Interviewer: The target is a signal transduction histidine kinase dimerisation/phosphoacceptor domain-containing protein from Planctomycetota, possibly just one domain of it.

Target sequence: MSVEDEPTPAADEQRAGDLRQLEHDIKSYLNVVSMGLFALEGVKDEPDKVADLCKTIEEDGVKPLKGIVAEIVALARNAQK

Starting antibody Fv, numbered sequentially along each chain: VH: QVQLVQSGAELKKPGSSVKVSCKASGYDLEFYITNWVKQAPGQGLEWIGRILAIIGNIHYNQDFKDKATLTVDKSTNTAYMELSSLRSEDTAVYYCARTRSAALDDWGQGTLVTVSS VL: DIQMTQSPSTLSASVGDRVTITCKASENRSYFFSWYQQKPGKAPKLLIYGATTLQTGVPSRFSGSGSGTDFTLTISSLQPDDFATYYCGQERSFTITFGQGTKVEVK

Folding the sequences together gives this model.
């Protein structure tokens, strides 16, 4: 029978790796939002293209970010239990 | 209304290259993510990469970084994937597919690329 | 990155059976989780996105459930049109990983 009550170096390394991956995910989808907003200036006089780009920013940037936030909150709640 | 139509089957020799086309209708491809997916005979699905042309965003599966090149021609509403230095293990059906809601919601019919000597 | 363990690899079933296919991911990614159906010689077809949402035109006998790392596709009463191969898929930072597939075939 072995019981590990103290954090191990492997567990700390896994947590650090998980946090780096979450940061990369967030930055990736934020980049879609930021660059999409920048691109709006280039299509501002074409209403159908503005609508398409806004949809892309929402579907490929904002909604994925909301998904990641929900995952972070769920992880934080489980860690407090 | 939305549709992706791919170019026809290709028979290629080892060492050559091939460029597969994927023409979109019903939407402006420049503003939507186009993915490419490989399916070798009798095998599962393997993601190759994606392109979102309006922001210059292109990502590749590491296994395909030196194999595949993704482009979009805005004027013809067509996405392209070029495979270089073809080998026998590149024999597969290649699909283009659009991302929506983090899923591949519309797929081209597939393009068979056969590499044989 | 994300490992997708799909089971079973092959499933023999009869019309009317309840069919359950399981996919275990290494990450909690419900929003990014999807199910696909593929028939021989055809392109894959999206069935479910966001782990639980049916794509337009997909029969209500298909359902998705699960969250965190464990996801399930259920066909409540198998029909002849449902004999096919099923794939789970998950996106992480623009990268998509597919499960190895589950072939549902006639018993």
């Amino acid at each position: 029978m072995s019981v590990e009550d103290e954090p191990t170096p492997a567990a700390d390394e896994q947590r650090a790796g998980d946090l780096r991956q979450l940061e990369h995910d967030i930055k990736s989808y934020l980049n879609v939002v930021s660059m999409g907003l920048f691109a709006l200036e280039g299509v501002k006089d074409e209403p159908d293209k503005v609508a398409d780009l806004c949809k892309t920013i929402e579907e490929d940037g904002v909604k994925p970010l909301k998904g990641i936030v929900a995952e972070i909150v769920a992880l934080a709640r489980n860690a407090q239990k | 209304q939305v549709q992706l139509v791919q170019s026809g089957a290709e028979l290629k020799k080892p060492g050559s290259s091939v460029k597969v086309s994927c023409k979109a209708s019903g939407y402006d491809l420049e503003f939507y993510i186009t993915n490419w997916v490989k399916q070798a005979p009798g095998q599962g699905l393997e993601w190759i990469g994606r392109i979102l042309a309006i922001i210059g965003n292109i990502h590749y599966n590491q296994d395909f970084k030196d194999k595949a090149t993704l482009t979009v021609d805005k004027s013809t509403n067509t996405a392209y994937m070029e495979l270089s230095s073809l080998r026998s293990e590149d024999t597969a059906v290649y699909y283009c597919a659009r991302t929506r809601s983090a899923a591949l919601d519309d797929w081209g019919q597939g393009t068979l690329v056969t590499v044989s000597s | 990155d994300i490992q997708m363990t799909q089971s079973p690899s092959t499933l023999s079933a009869s019309v009317g059976d309840r069919v359950t296919i399981t996919c275990k991911a290494s990450e909690n990614r419900s929003y990014f989780f999807s199910w696909y159906q593929q028939k021989p010689g055809k392109a894959p077809k999206l069935l479910i996105y966001g782990a639980t949402t049916l794509q337009t035109g997909v029969p209500s006998r298909f359902s998705g459930s699960g969250s965190g790392t464990d996801f399930t596709l259920t066909i409540s009463s198998l029909q002849p049109d449902d004999f096919a191969t099923y794939y789970c898929g998950q996106e992480r930072s623009f990268t998509i990983t597919f499960g190895q597939g589950t072939k549902v075939e006639v018993k």

Designer: Every complex we discuss is a computed model, so the binding outcomes are predictions rather than measurements.

Interviewer: What does heavy F31Y/light R29V do?

Designer: The modelled interaction gets much weaker, with no reliable pose. In the baseline, heavy F31 rests against target V43, K49, D52 and L53, while light R29 forms salt bridges with target D25 and E71. Tyrosine adds a hydroxyl near hydrophobic side chains and valine removes the charge, so either could be responsible.

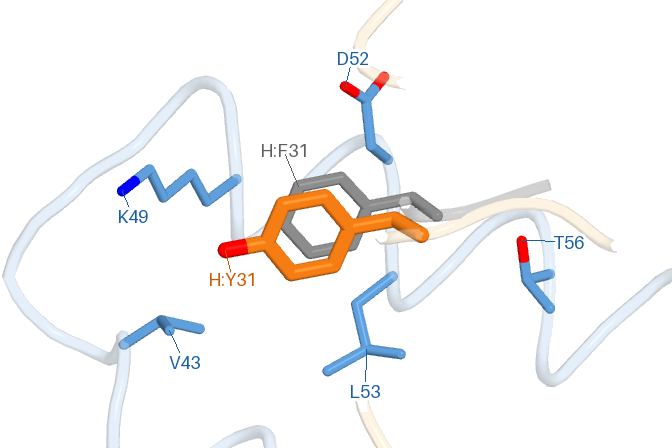
Heavy F31Y beside target V43, K49, D52, L53 and T56, with the old side chain gray, the new one orange and target residues blue. Each close-up shows one of several predicted models, with close polar atoms joined by dashes; the discussion ignores those that don't recur across predictions.

Interviewer: And heavy Y32W/I55K?

Designer: Much weaker too, and the model cannot place the antibody with confidence. Tryptophan lacks the hydroxyl of heavy Y32, which hydrogen-bonds to target D52. Lysine brings a charge to where heavy I55 meets target V32 and M35, probably a poor match for that greasy surface.

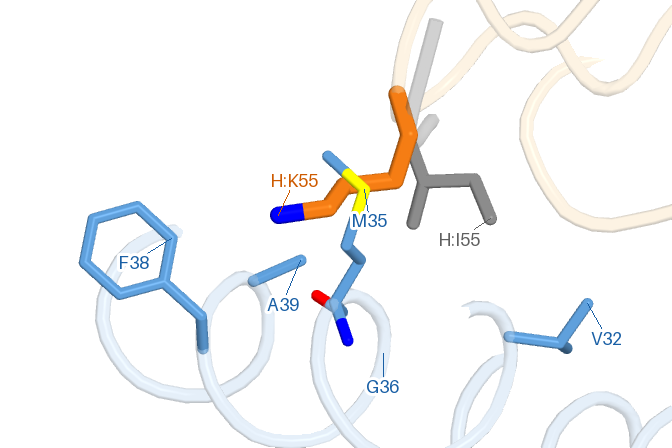
Heavy I55K, laid onto the earlier design's pose, near target V32, M35, G36, F38 and A39.

Interviewer: How about heavy I55L/light R92K/light F94Y?

Designer: The predicted interaction weakens sharply, leaving no dependable pose. These conservative swaps disturb heavy I55 against target V32 and M35, light R92 against target Q21, and light F94 against target S28, Y29 and V32. Shape may matter closely here, but the effects cannot be separated.

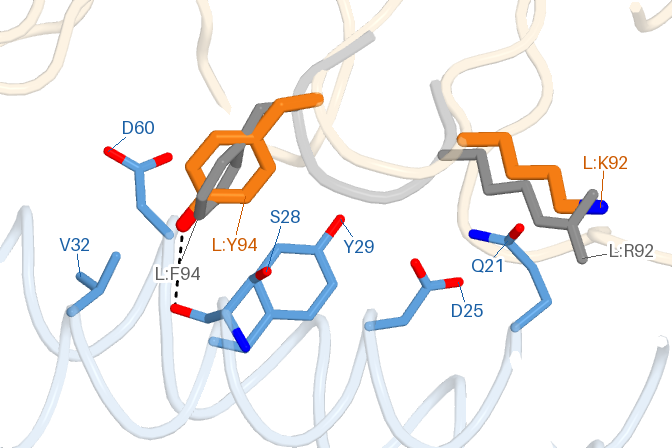
Light F94Y/R92K with target Q21, D25, S28, Y29, V32 and D60.

Interviewer: What comes of heavy I54Y/light R29H?

Designer: A far weaker modelled interaction, with the placement uncertain. Heavy I54 touches target L53 in the baseline, and tyrosine needs more room. Histidine is shorter than light R29 and mostly neutral, so it is unlikely to keep the salt bridges.

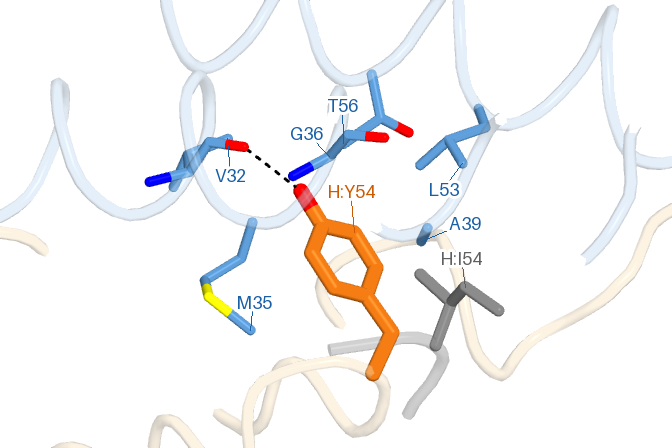
Heavy I54Y among target V32, M35, G36, A39, L53 and T56.

Interviewer: Next is heavy D28Q/R100D.

Designer: The modelled interaction gets weaker. Heavy 28 only grazes the target as either residue. In CDR-H3, R100 sits near the positive target K55, but aspartate ends up near the negative target E59, apparently trading one repulsion for another. Light F32 also loses touch with target I68.

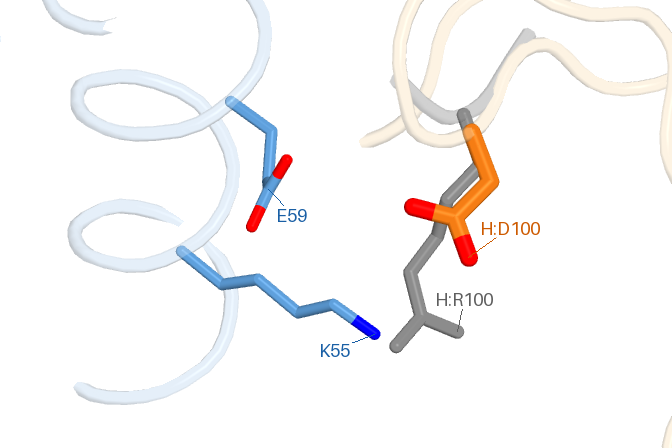
Heavy R100D with target K55 and E59.

Interviewer: What happens with heavy S101R/light R29L?

Designer: Predicted binding falls steeply, and no pose is trustworthy. Heavy S101 hydrogen-bonds to target E59, and although arginine complements that charge, it may be too bulky. Leucine at light 29 cannot form salt bridges with target D25 and E71.

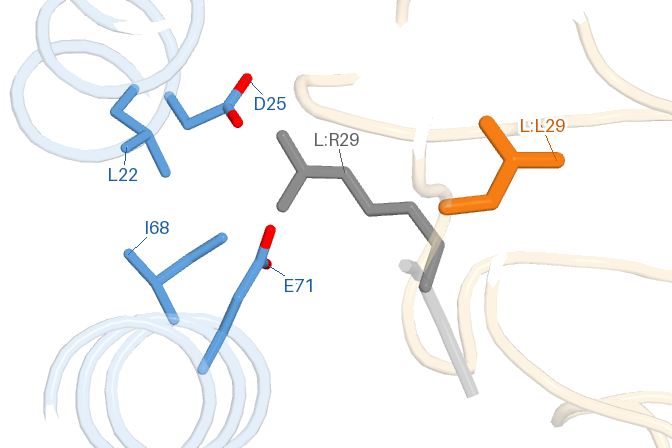
Light R29L near target L22, D25, I68 and E71.

Interviewer: And heavy I54L/light R29Y?

Designer: Much weaker in the model, again without a settled pose. Leucine reshapes the heavy-chain contact with target L53, and tyrosine removes the light-chain charge. Every replacement of light R29 has accompanied a large loss, which suggests its charge matters, though it never changes alone.

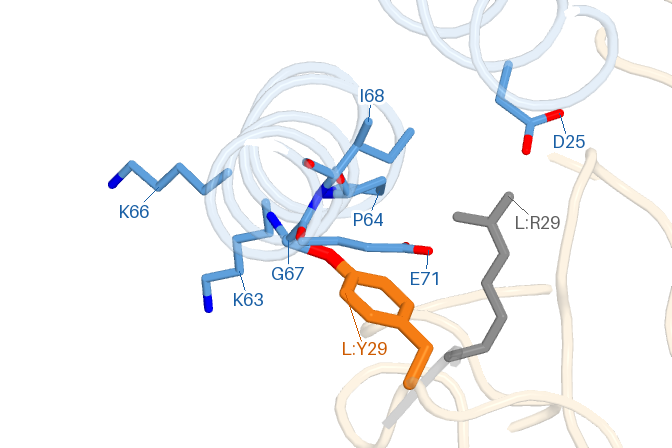
Light R29Y with target D25, K63, P64, G67, I68 and E71.

Interviewer: What about heavy I33R/I54F?

Designer: The modelled interaction weakens greatly, with no credible placement. Heavy I33 lies against target D60, so arginine might seem a natural partner. Its length, or the larger ring beside target L53, could crowd the interface, but there are no reliable new contacts to check.

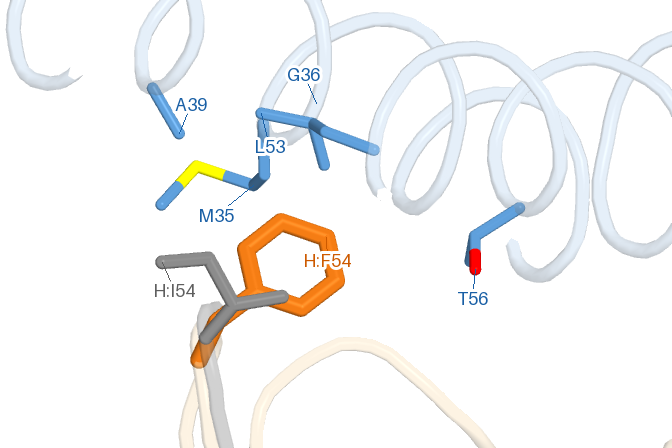
Heavy I54F beside target M35, G36, A39, L53 and T56.

Interviewer: How does heavy S101D/A103S fare?

Designer: The modelled interaction gets stronger, and this becomes the baseline. Where serine hydrogen-bonded to target E59, heavy D101 holds it through a backbone hydrogen bond and adds a salt bridge to target K63. Heavy R100 now pairs with E59 as well, which may offset having two acids close together. Light R29 loses its bridge to target D25. Heavy 103 makes no lasting contact before or after, so D101 is the likelier contributor, though it is not isolated.

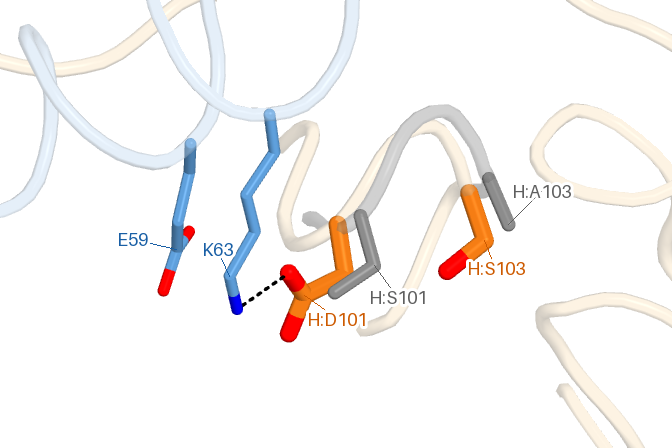
Heavy S101D/A103S with target E59 and K63.

Interviewer: From there, what does heavy F31A/light R92F/light S93V do?

Designer: It makes the predicted interaction far weaker and the pose unreliable. Alanine gives up most of heavy F31's packing. In CDR-L3, R92 bridges target D25 and E71 in this baseline, and S93 hydrogen-bonds to D25. Nonpolar side chains can do neither job.

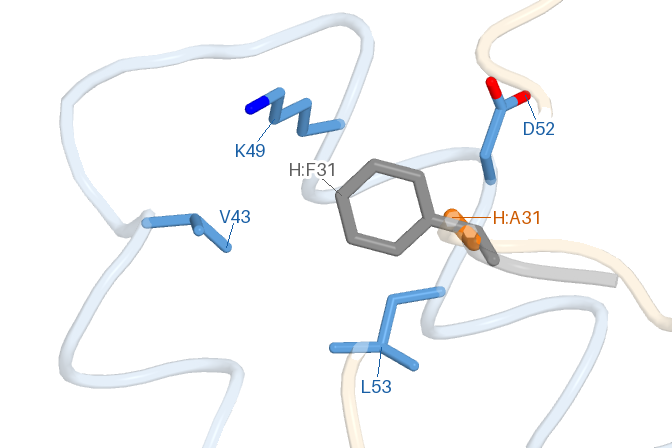
Heavy F31A facing target V43, K49, D52 and L53.

Interviewer: And heavy Y32M/heavy I54Y/light F32L?

Designer: The modelled interaction is much weaker. Heavy M32 still touches target D52 but loses the hydrogen bond. Light L32 slips off target P64, and light R92 loses its bridge to target D25. Heavy Y54 keeps target A39 and L53, adds M35 and G36, and hydrogen-bonds to the V32 backbone, so extra contacts at one spot do not ensure an overall gain.

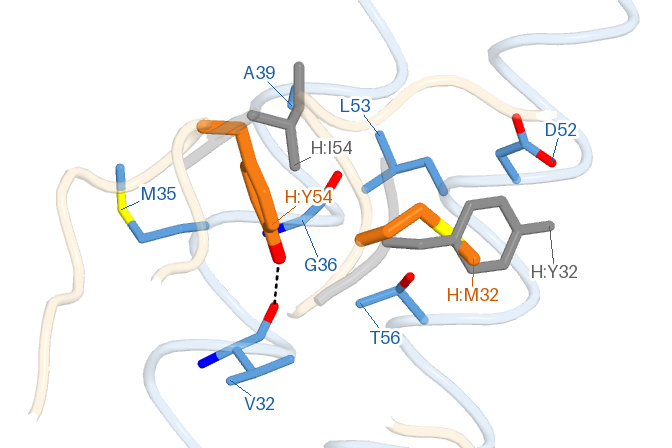
Heavy I54Y/Y32M with target V32, M35, G36, A39, D52, L53 and T56.

Interviewer: What of heavy F31W/heavy I33T/light R92L?

Designer: Predicted binding drops a long way, with no convincing pose. Tryptophan may be too large for heavy F31's site by target V43 and L53, threonine alters the contact with target D60, and leucine removes light R92's salt bridges.

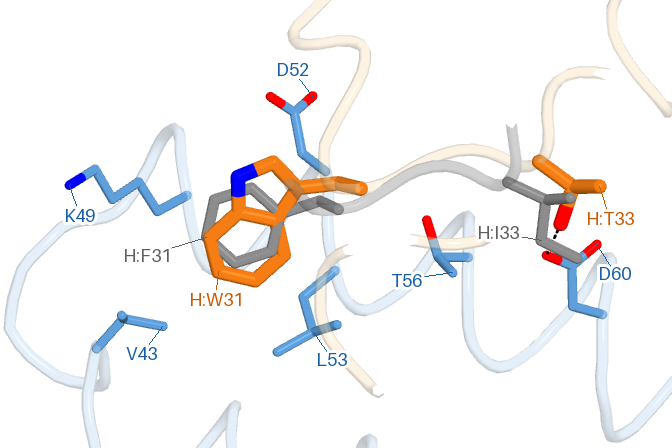
Heavy F31W/I33T near target V43, K49, D52, L53, T56 and D60.

Interviewer: What follows from heavy I33V/light F94L?

Designer: A stronger modelled interaction, so both mutations join the baseline. Heavy V33 draws back from target D60, and heavy R50 gains a salt bridge to that residue, perhaps because there is now room. Light L94 covers target S28, Y29 and V32 just as phenylalanine does, so that contact seems not to require a ring.

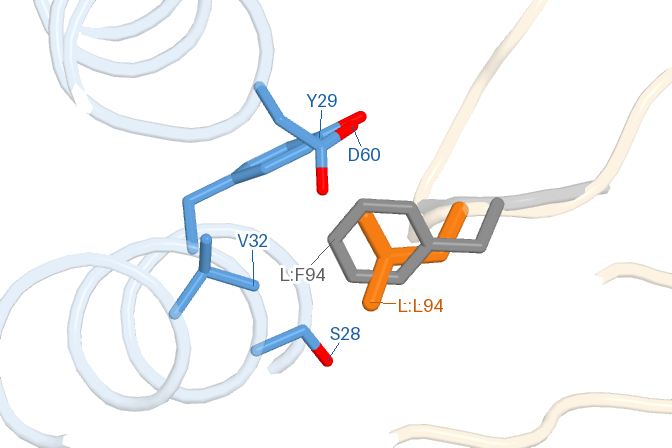
Light F94L against target S28, Y29, V32 and D60.

Interviewer: How about heavy D28P/heavy D101T/light R92D?

Designer: The modelled interaction becomes much weaker, and the pose is in doubt. Light R92 pairs with target D25, so aspartate would face its own charge. Threonine cannot keep heavy D101's bridge to target K63, and proline may distort CDR-H1.

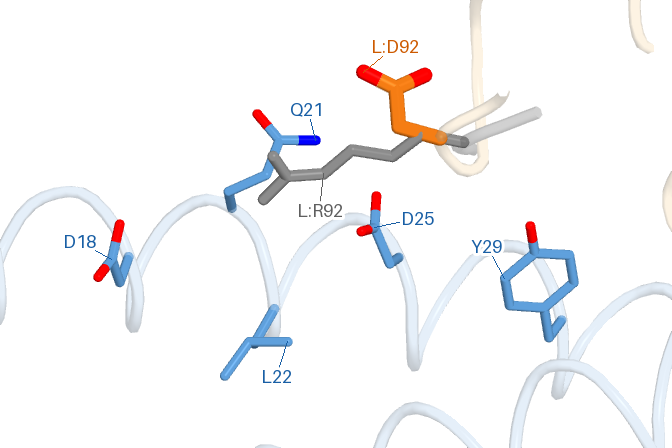
Light R92D near target D18, Q21, L22, D25 and Y29.

Interviewer: And heavy D28Y/light S30T/light Y31T?

Designer: The modelled interaction is essentially unchanged, so the baseline stays. Heavy Y28 gains packing against target K49, and light T30 reaches target G67 and E71. Light T31 gives up tyrosine's faint contact with target K63 and G67. With some packing lost elsewhere, the changes seem to cancel.

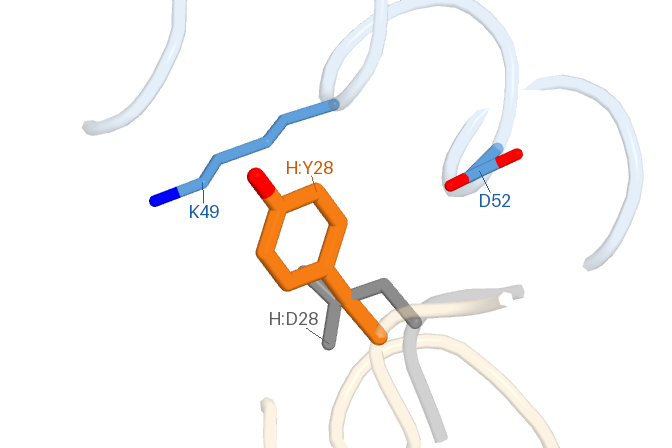
Heavy D28Y with target K49 and D52.

Interviewer: What does heavy F31L/L52F/D101N give?

Designer: The predicted interaction strengthens, making this the baseline. Heavy L52 touches only target T56, whereas F52 also reaches target V32 and L53, plausibly filling a hydrophobic gap. Heavy L31 lets go of target V43 and L53 but keeps K49, D52 and the backbone hydrogen bond to T56. Heavy N101 loses the bridge to target K63, yet keeps its backbone bond with E59 without the repulsion. No mutation can take the credit alone.

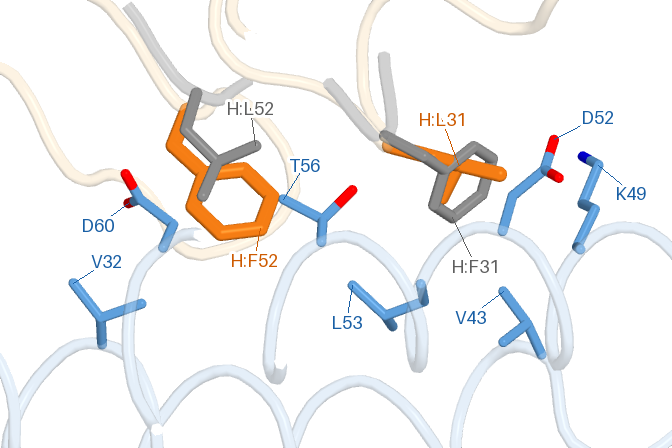
Heavy F31L/L52F with target V32, V43, K49, D52, L53, T56 and D60.

Interviewer: What about heavy L31F/I55V?

Designer: That leaves the modelled interaction far weaker. Heavy F31 regains target V43, but the shorter heavy V55 loses target V32 and keeps only M35. Heavy I54 comes away from target A39 and L53, and heavy R50 from target D60. Since earlier baselines tolerate F31, I suspect the valine, or a poor fit between F31 and F52.

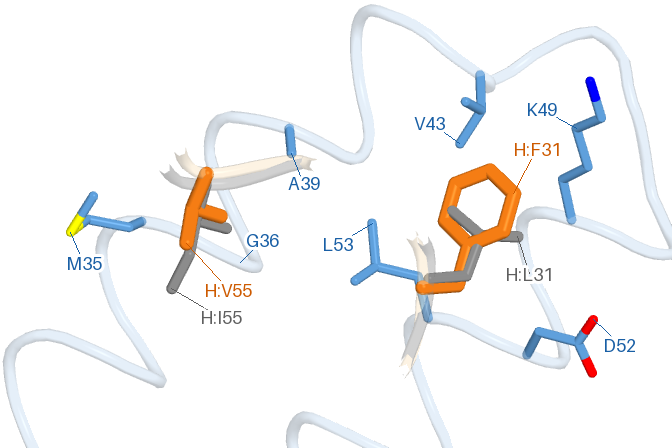
Heavy L31F/I55V with target M35, G36, A39, V43, K49, D52 and L53.

Interviewer: And heavy F52L/heavy I55L/light R92K?

Designer: The modelled interaction weakens. Heavy L52 retreats to target T56 alone, and light K92 fails to keep arginine's bridges to target D25 and E71, despite its positive charge. Heavy L55 retains target V32 and M35 and adds G36, so it looks the least likely cause.

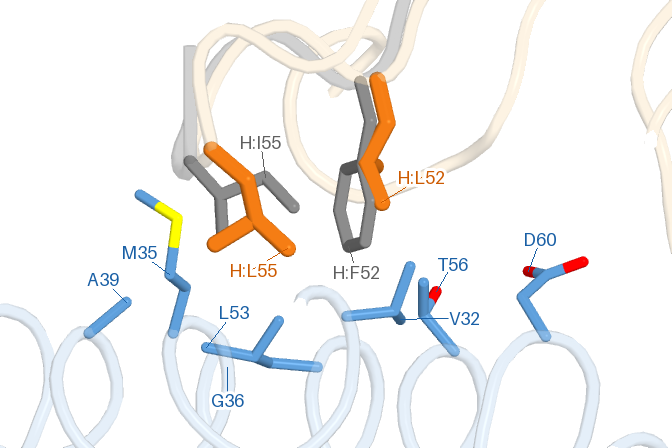
Heavy I55L/F52L with target V32, M35, G36, A39, L53, T56 and D60.

Interviewer: Which design comes out best overall?

Designer: The one carrying heavy F31L/I33V/L52F/S101N/A103S and light F94L. Its modelled interaction is much stronger than the starting design's, and its interface is confidently predicted.

Final sequence: VH: QVQLVQSGAELKKPGSSVKVSCKASGYDLELYVTNWVKQAPGQGLEWIGRIFAIIGNIHYNQDFKDKATLTVDKSTNTAYMELSSLRSEDTAVYYCARTRNASLDDWGQGTLVTVSS VL: DIQMTQSPSTLSASVGDRVTITCKASENRSYFFSWYQQKPGKAPKLLIYGATTLQTGVPSRFSGSGSGTDFTLTISSLQPDDFATYYCGQERSLTITFGQGTKVEVK

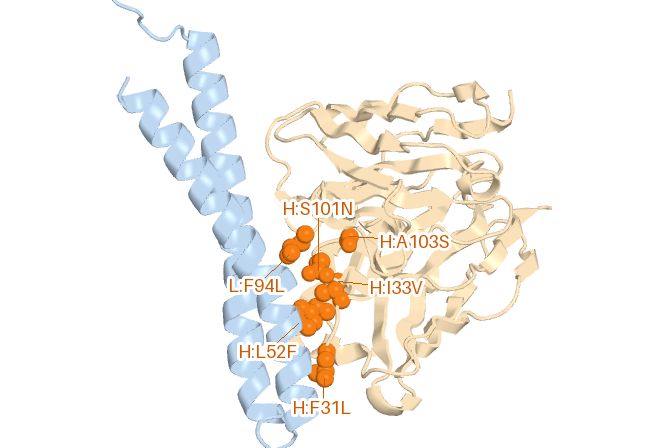
The final complex, with the target pale blue, the binder pale orange and side chains that differ from the start as orange spheres.

Interviewer: So what does this target want from a binder?

Designer: The predictions favor well-fitted hydrophobic side chains over target V32, M35, A39 and L53, supplied by heavy F52, I54 and I55, with light L94 covering target Y29 and V32. They favor leucine at heavy 31 alongside that F52, and a compact valine at heavy 33.

Around this core, they favor arginines facing the target's acids: heavy R50 at D60, heavy R100 at E59, light R29 at D18, and light R92 at D25 and E71. Hydrogen bonds come from heavy Y32 to target D52, light S93 to target Q21 and D25, and a neutral heavy N101 to target E59 through the backbone.

They disfavor replacing light R29 or R92, putting an acid at heavy 100, adding bulk at heavy 54, and charging or shortening heavy 55. Every trial combines mutations, so these preferences remain inferences.